Mutating a helical minibinder against ribosomal protein bL21

An aspartate on a beta strand sits in the middle of this site, with an isoleucine on one side and a leucine- and proline-containing loop on the other. The target is large ribosomal subunit protein bL21 from a Chloroflexota bacterium.

Target sequence: MYAIIRSGGKQYRVREGDRINVDQIDLPAGSDVILDEVLIIEEDAQTKVGTPLVNGASVSATIEAHIRDKKVTYFHYKSKTRQKRMRGHRQHLTSLQINTITTG

Starting binder, 86 residues: SPREYTLAMIRNIIRIARHSEDNPNVREVLRILREMLAAREPSREAVEEMIRILKNEKDDKIAQIVLRNLKLLLRAVKEMEAAERQ

Co-folded model of the target and the binder:
């Protein structure tokens, strides 16, 4: 069984017991969260697809850490333009321990 | 700001507690949390009372999760109070 969830405008495929990194959630480490933007539930070849959300579905998770992920630097090939070099962009991420998926 | 951070924690605990509204102790905690959020006034005394309400919940896993997060909230409220004295 897995769920597709939306957090911070991005989508994640999760199973119970997974550890995933999501865009930062502004809560302290040790906090629990309920992720109720569930787009898809797949269970034993049966799929529930939300319209847009699967009614009654949620994912319980615990914040394990906040991490500053490695810098993502985009190199633009337009070398003849006088654009300022893009600074390295740091992604601020939150590590979640996925506890329970509730199917609704 | 420490105040906005604390209010975000309150909103999160409300989202958790909604999953056990059949428990009268959780309902009372929800009432207190919603009052604090509406007034935008986190209160150390109110958080301590909510902890007392839930401290002996052994059979309600949601209530135990709420209790754990209330203890984090208590620390955040104390930090907010300290920051606002400056």
């Amino acid at each position: 069984m897995y769920a597709i969830i939306r957090s911070g405008g991005k989508q994640y495929r999760v199973r119970e017991g997974d550890r995933i990194n999501v865009d930062q959630i502004d809560l302290p480490a040790g906090s629990d969260v309920i992720l109720d933007e569930v787009l898809i539930i797949e269970e034993d070849a049966q799929t529930k697809v939300g319209t847009p959300l699967v009614n009654g579905a949620s994912v319980s998770a615990t914040i394990e850490a906040h991490i500053r992920d490695k810098k993502v630097t985009y190199f633009h090939y337009k070398s003849k333009t006088r654009q300022k070099r893009m600074r390295g962009h740091r992604q601020h991420l939150t590590s979640l321990q996925i506890n329970t998926i509730t199917t609704g | 700001s420490p105040r906005e951070y604390t209010l975000a924690m309150i909103r999160n605990i409300i989202r958790i507690a909604r999953h056990s509204e059949d428990n009268p102790n959780v309902r009372e905690v929800l009432r207190i949390l919603r009052e604090m959020l509406a007034a935008r006034e986190p209160s150390r005394e109110a958080v301590e009372e909510m902890i007392r309400i839930l401290k002996n919940e052994k059979d309600d896993k949601i209530a135990q999760i709420v209790l754990r997060n209330l203890k984090l909230l208590l620390r955040a409220v104390k930090e907010m109070e300290a920051a606002e004295r400056q």

The binder lays helices 1 and 4 across that aspartate, Asp32. All structures here are modeled, and every verdict on binding is a prediction drawn from them, with nothing measured. Each round mutates the current lead, initially the starting binder, and is compared with it.

1. Asn12Gln/His19Glu/Arg68Tyr. On helix 1, Asn12 packs against target Leu27 and hydrogen-bonds to the Asp32 backbone, while His19 rests on target Ile34. Arg68, on helix 4, forms a salt bridge with Asp32. The calculation strongly disfavors the set and finds no reliable binding arrangement. Losing the positive charge beside Asp32 is a plausible cause, though any of the three could contribute.

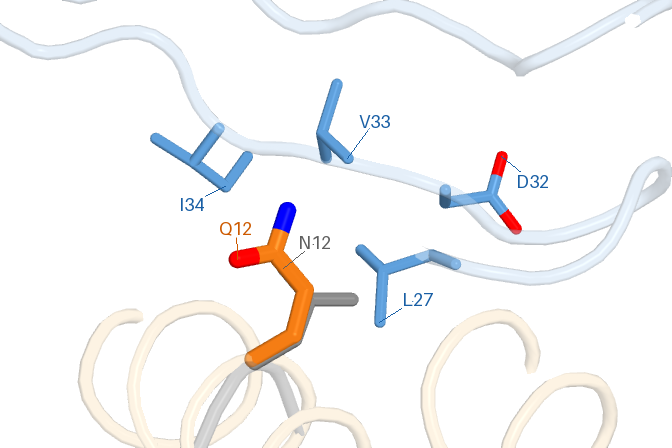
Asn12Gln overlaid on the earlier pose near target Leu27, Asp32 and Ile34, with the old side chain gray, the new one orange and target residues blue. Throughout, dashed lines are the polar contacts of just the one model drawn; only those that persist from model to model count as bonds in the text.

2. Arg15Lys/Ile65Met. Arg15 on helix 1 only grazes target Ile34, and Ile65 on helix 4 packs against target Asp32. This pair is clearly favored and becomes the current lead. Lys15 makes no lasting contact, while Met65 still packs on Asp32. Flexible methionine may fit there more easily than branched isoleucine, but the contacts offer no clear explanation.

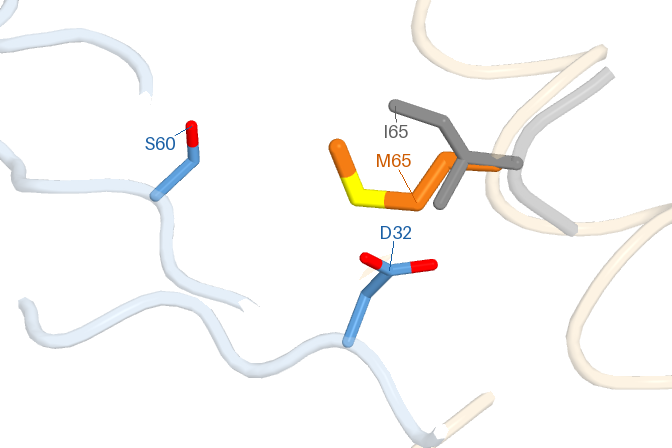
Ile65Met near target Asp32 and Ser60.

3. Ser20Asn/Arg75Pro. Neither Ser20, in a loop, nor Arg75, on helix 4, holds a steady contact with the target. The calculation is indifferent, and the lead stays. The replacements make no steady contact either, which probably explains why even a proline, normally a helix breaker, passes.

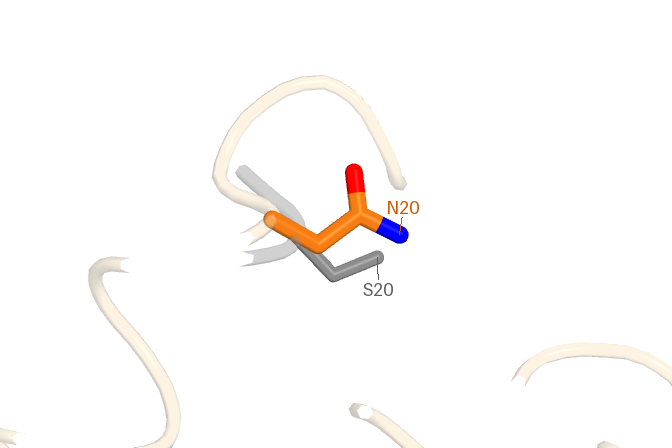
Ser20Asn, with no target residue close enough to draw.

4. Lys15His/Arg34Glu/Met36Gln. Lys15 on helix 1 and the binder's Arg34 and Met36 on helix 2 all lack stable target contacts. The result is plainly favored by the calculation, and all three carry forward. His15 packs on target Ile34 and hydrogen-bonds to both its backbone and target Asp36. His19 also gains a bond to Asp36, and Met65 reaches Ile34. Histidine offers a flat packing face and polar nitrogens, so it is the likely contributor, although the helix 2 mutations, still out of contact, are not tested separately.

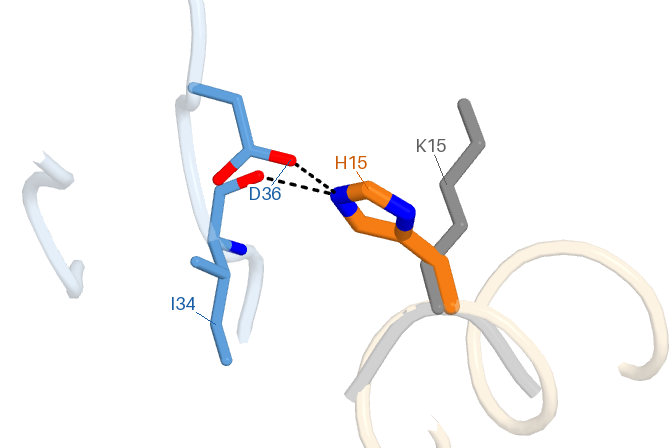
Lys15His beside target Ile34 and Asp36.

5. Ala8Glu/His15Tyr/Leu72Met. Ala8 on helix 1 brushes target Asp26 and Leu27, His15 engages target Ile34 and Asp36, and Leu72 on helix 4 covers target Gly30. The variant is heavily disfavored, with no trustworthy pose. Tyrosine may be too long to reproduce histidine's hydrogen bonds, and Glu8 could repel Asp26.

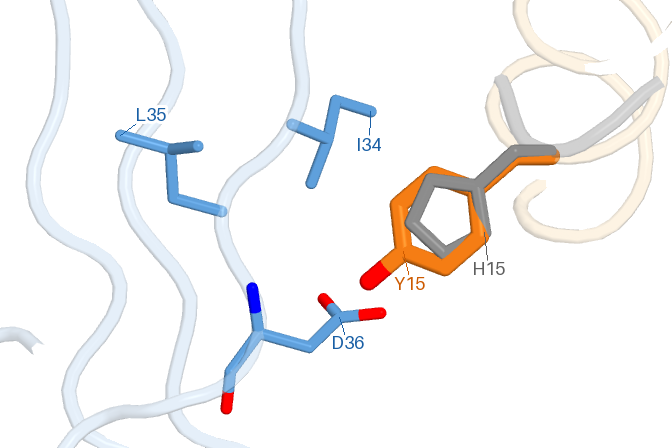
His15Tyr overlaid on the earlier pose near target Ile34, Leu35 and Asp36.

6. Tyr5Glu/Ile62Leu/Arg68Lys. Tyr5 on helix 1 lies against target Leu27 and Pro28, and Ile62 on helix 4 skims target Ile34. In the current lead, Arg68 bonds to the target's Gly30 backbone as well as pairing with Asp32. The set is neither favored nor disfavored, so it is not kept. Glu5 loses the loop contacts, and Leu62 remains marginal. Lys68 preserves both of arginine's interactions and packs on Asp32, suggesting that either long, positive side chain will serve.

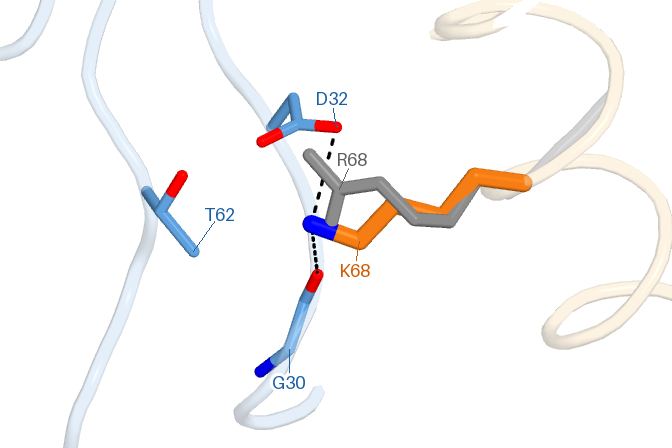
Arg68Lys with target Gly30, Asp32 and Thr62.

7. Arg68Gly/Asn69Arg. Arg68 holds target Gly30 and Asp32, while its helix 4 neighbor Asn69 packs on Asp32 and hydrogen-bonds to its backbone and side chain. The calculation comes down hard against this pair and cannot place the binder confidently. Moving the charge along one position apparently fails to replace that network, and glycine may also loosen the helix.

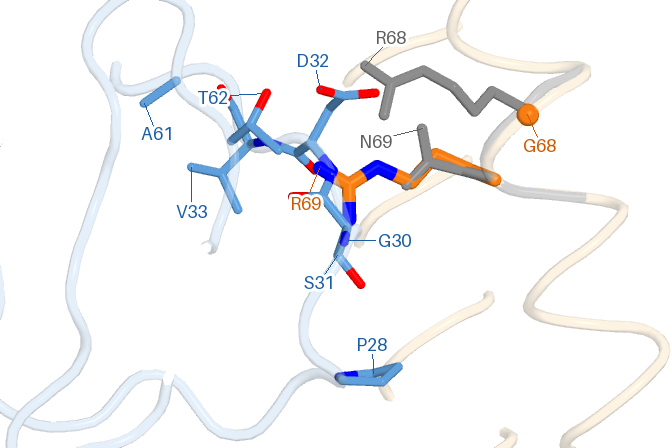
Arg68Gly/Asn69Arg overlaid on the earlier pose near target Gly30, Ser31 and Asp32.

8. Glu49Lys/Arg75Glu. These charge reversals affect helices 3 and 4, at positions with no persistent target contact. The prediction is essentially unchanged, and so is the lead. Both new residues stay out of the interface, where their charges seem to matter little.

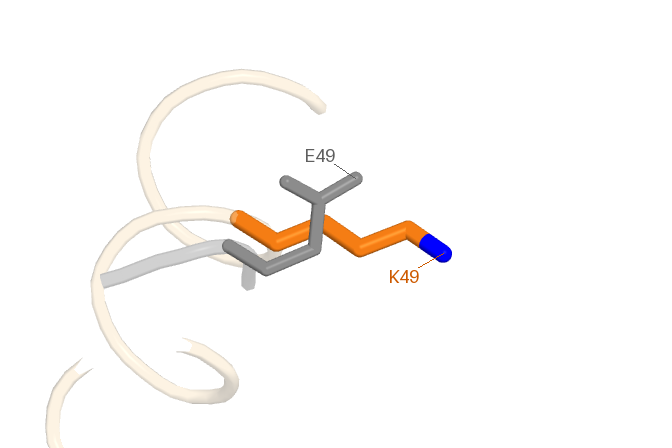
Glu49Lys, with no target residue within drawing range.

9. Arg68Tyr/Asn69Glu. The original pair supplies the salt bridge and hydrogen bonds around target Asp32. These mutations are sharply disfavored, and no dependable complex emerges. Removing a positive charge while adding a negative one beside the aspartate likely turns attraction into repulsion.

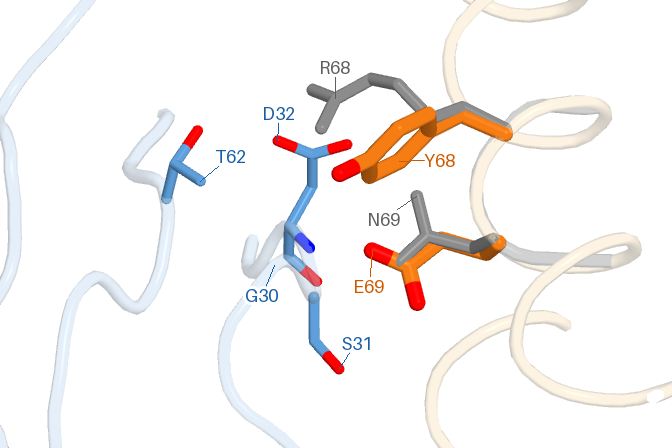
Arg68Tyr/Asn69Glu overlaid on the earlier pose near target Gly30, Ser31, Asp32 and Thr62.

10. Asn12Val/Ile16His/Asn69Arg. Both asparagines bond to the backbone of target Asp32, and Ile16 on helix 1 packs against target Asp32 and Ile34. Strongly disfavored by the calculation, the variant has no convincing pose. Valine's side chain cannot hydrogen-bond, and arginine is probably too long to stand in for asparagine. His16 may disturb the packing too.

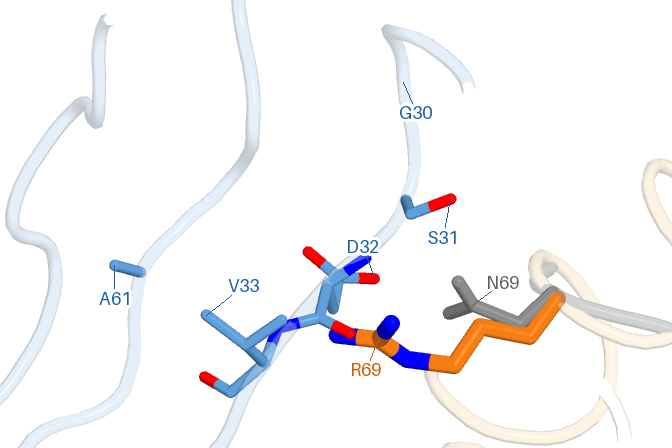
Asn69Arg overlaid on the earlier pose near target Gly30, Ser31, Asp32 and Val33.

11. His19Met/Arg68His. His19 packs on target Ile34 and bonds to Asp36, while Arg68 links target Gly30 and Asp32. The calculation disfavors this by a wide margin. Met19 keeps the packing but loses the hydrogen bond. His68, shorter than arginine and mostly neutral, keeps the Gly30 bond but loses the salt bridge. Ile34 also loses its backbone bond to His15 and its packing with Ile16 and Met65, so shedding polar contacts at both aspartates may shift the whole fit.

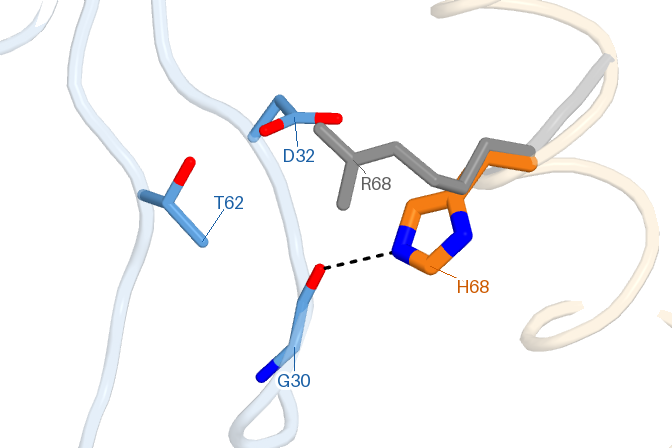
Arg68His with target Gly30, Asp32 and Thr62.

12. Tyr5Phe/Asn12Arg. Tyr5 touches target Leu27 and Pro28, and Asn12 touches Leu27 while bonding to the Asp32 backbone. Here the verdict is strongly unfavorable. Phe5 retains only Pro28, and Arg12 retains Leu27 without the backbone bond. The His19 bond to target Asp36 and the Asn69 bond to the Asp32 side chain also disappear. Since round 6 tolerates a harsher change at position 5, bulky Arg12 is the likelier cause.

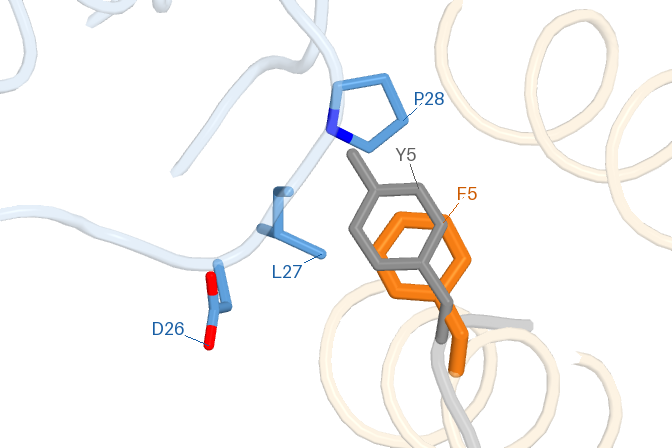
Tyr5Phe near target Asp26, Leu27 and Pro28.

13. Met9Leu/Leu72Ile. Met9 on helix 1 packs against target Leu27 and Pro28, and Leu72 against target Gly30. The calculation rates the pair about level with the current lead, which stays. Leu9 keeps both contacts, and Ile72 touches Pro28 as well as Gly30. This loop appears to accept different nonpolar side chains of similar size.

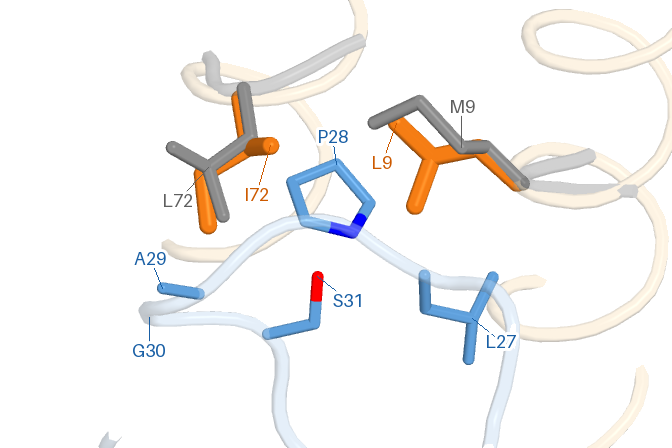
Met9Leu/Leu72Ile along the target segment from Leu27 to Ser31.

14. Ile16Val/Asn69Ala. Ile16 lies over target Asp32 and Ile34, and Asn69 hydrogen-bonds to Asp32. Shortening both is heavily disfavored and leaves the pose uncertain. Alanine adds neither bulk nor charge, which points to the missing asparagine bonds as a problem in themselves, though Val16 could also weaken the packing.

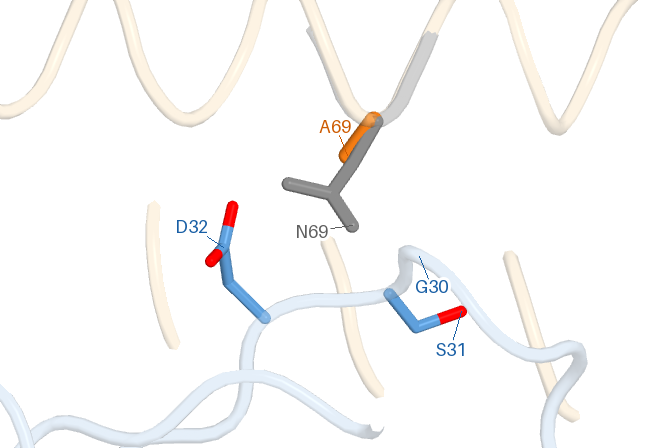
Asn69Ala overlaid on the earlier pose near target Gly30, Ser31 and Asp32.

15. Met9Ala/Met65Asn/Leu72Phe. Met9 covers target Leu27 and Pro28, Met65 covers Asp32 and Ile34, and Leu72 covers Gly30. The calculation strongly disfavors the trio and yields no credible docking. Ala9 and Asn65 remove nonpolar surface, while Phe72 may crowd the loop, and their effects cannot be separated.

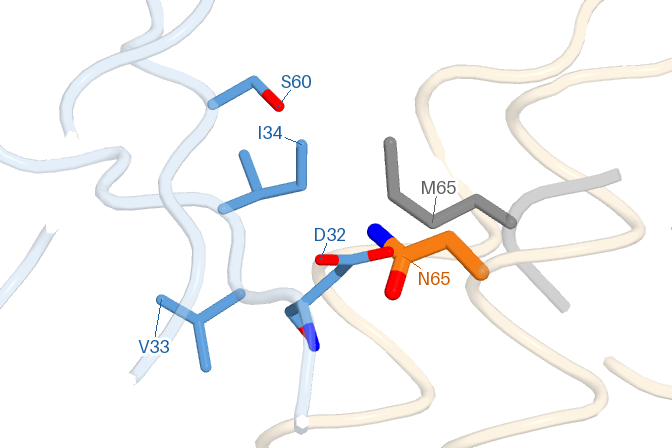
Met65Asn near target Asp32, Val33, Ile34 and Ser60.

16. Ile62Ala/Arg68Val. Ile62 makes only glancing contact with target Ile34, whereas Arg68 engages target Gly30 and Asp32. The pair is disfavored by a large margin, with no reliable placement. Short, uncharged valine can make neither of arginine's interactions, so it is the more probable cause.

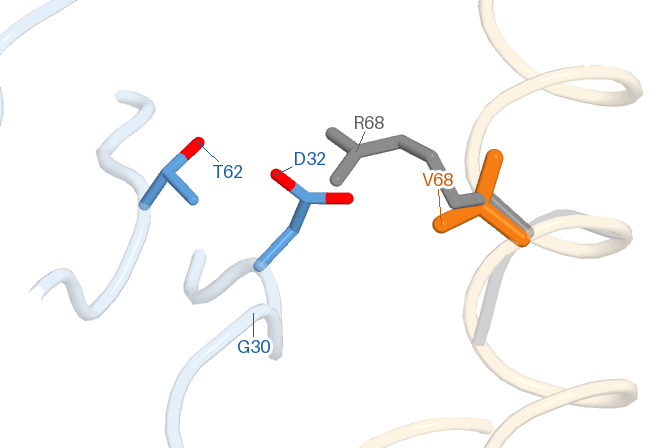
Arg68Val overlaid on the earlier pose near target Gly30, Asp32 and Thr62.

The best design overall is the round 4 lead, which differs from the start by Arg15His/Arg34Glu/Met36Gln/Ile65Met. The calculation favors it greatly over the starting binder and models its interface with confidence.

Final binder: SPREYTLAMIRNIIHIARHSEDNPNVREVLRILEEQLAAREPSREAVEEMIRILKNEKDDKIAQMVLRNLKLLLRAVKEMEAAERQ

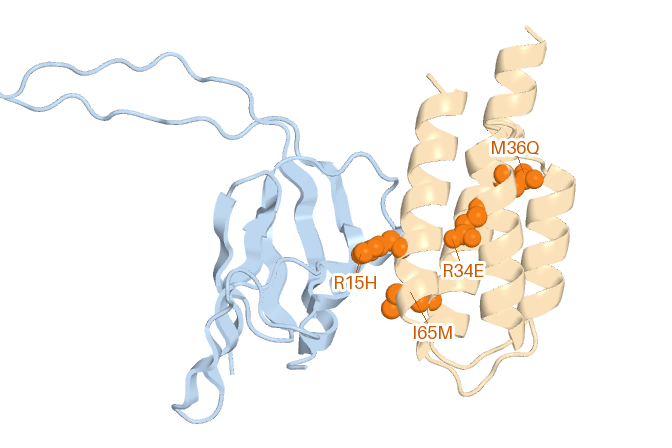
The final complex, with the target pale blue, the binder pale orange and side chains that differ from the start shown as orange spheres.

The predictions favor a binder that surrounds target Asp32 with well-fitted polar partners: asparagines at binder positions 12 and 69, and arginine or lysine at 68. Every variant that replaces either asparagine or gives up the positive side chain at 68 is strongly disfavored, though each carries other mutations too.

Toward target Ile34 and Asp36, the preferred design uses histidines at 15 and 19 to combine packing with hydrogen bonds, supported by nonpolar Ile16 and Met65. The target loop from Leu27 to Gly30 appears to suit medium-sized nonpolar residues at binder positions 9 and 72. Positions 5, 20, 49 and 75 look more forgiving. The predictions argue against acidic residues beside the target's aspartates, long side chains in place of the two asparagines, and trimming the nonpolar residues that pack across the site.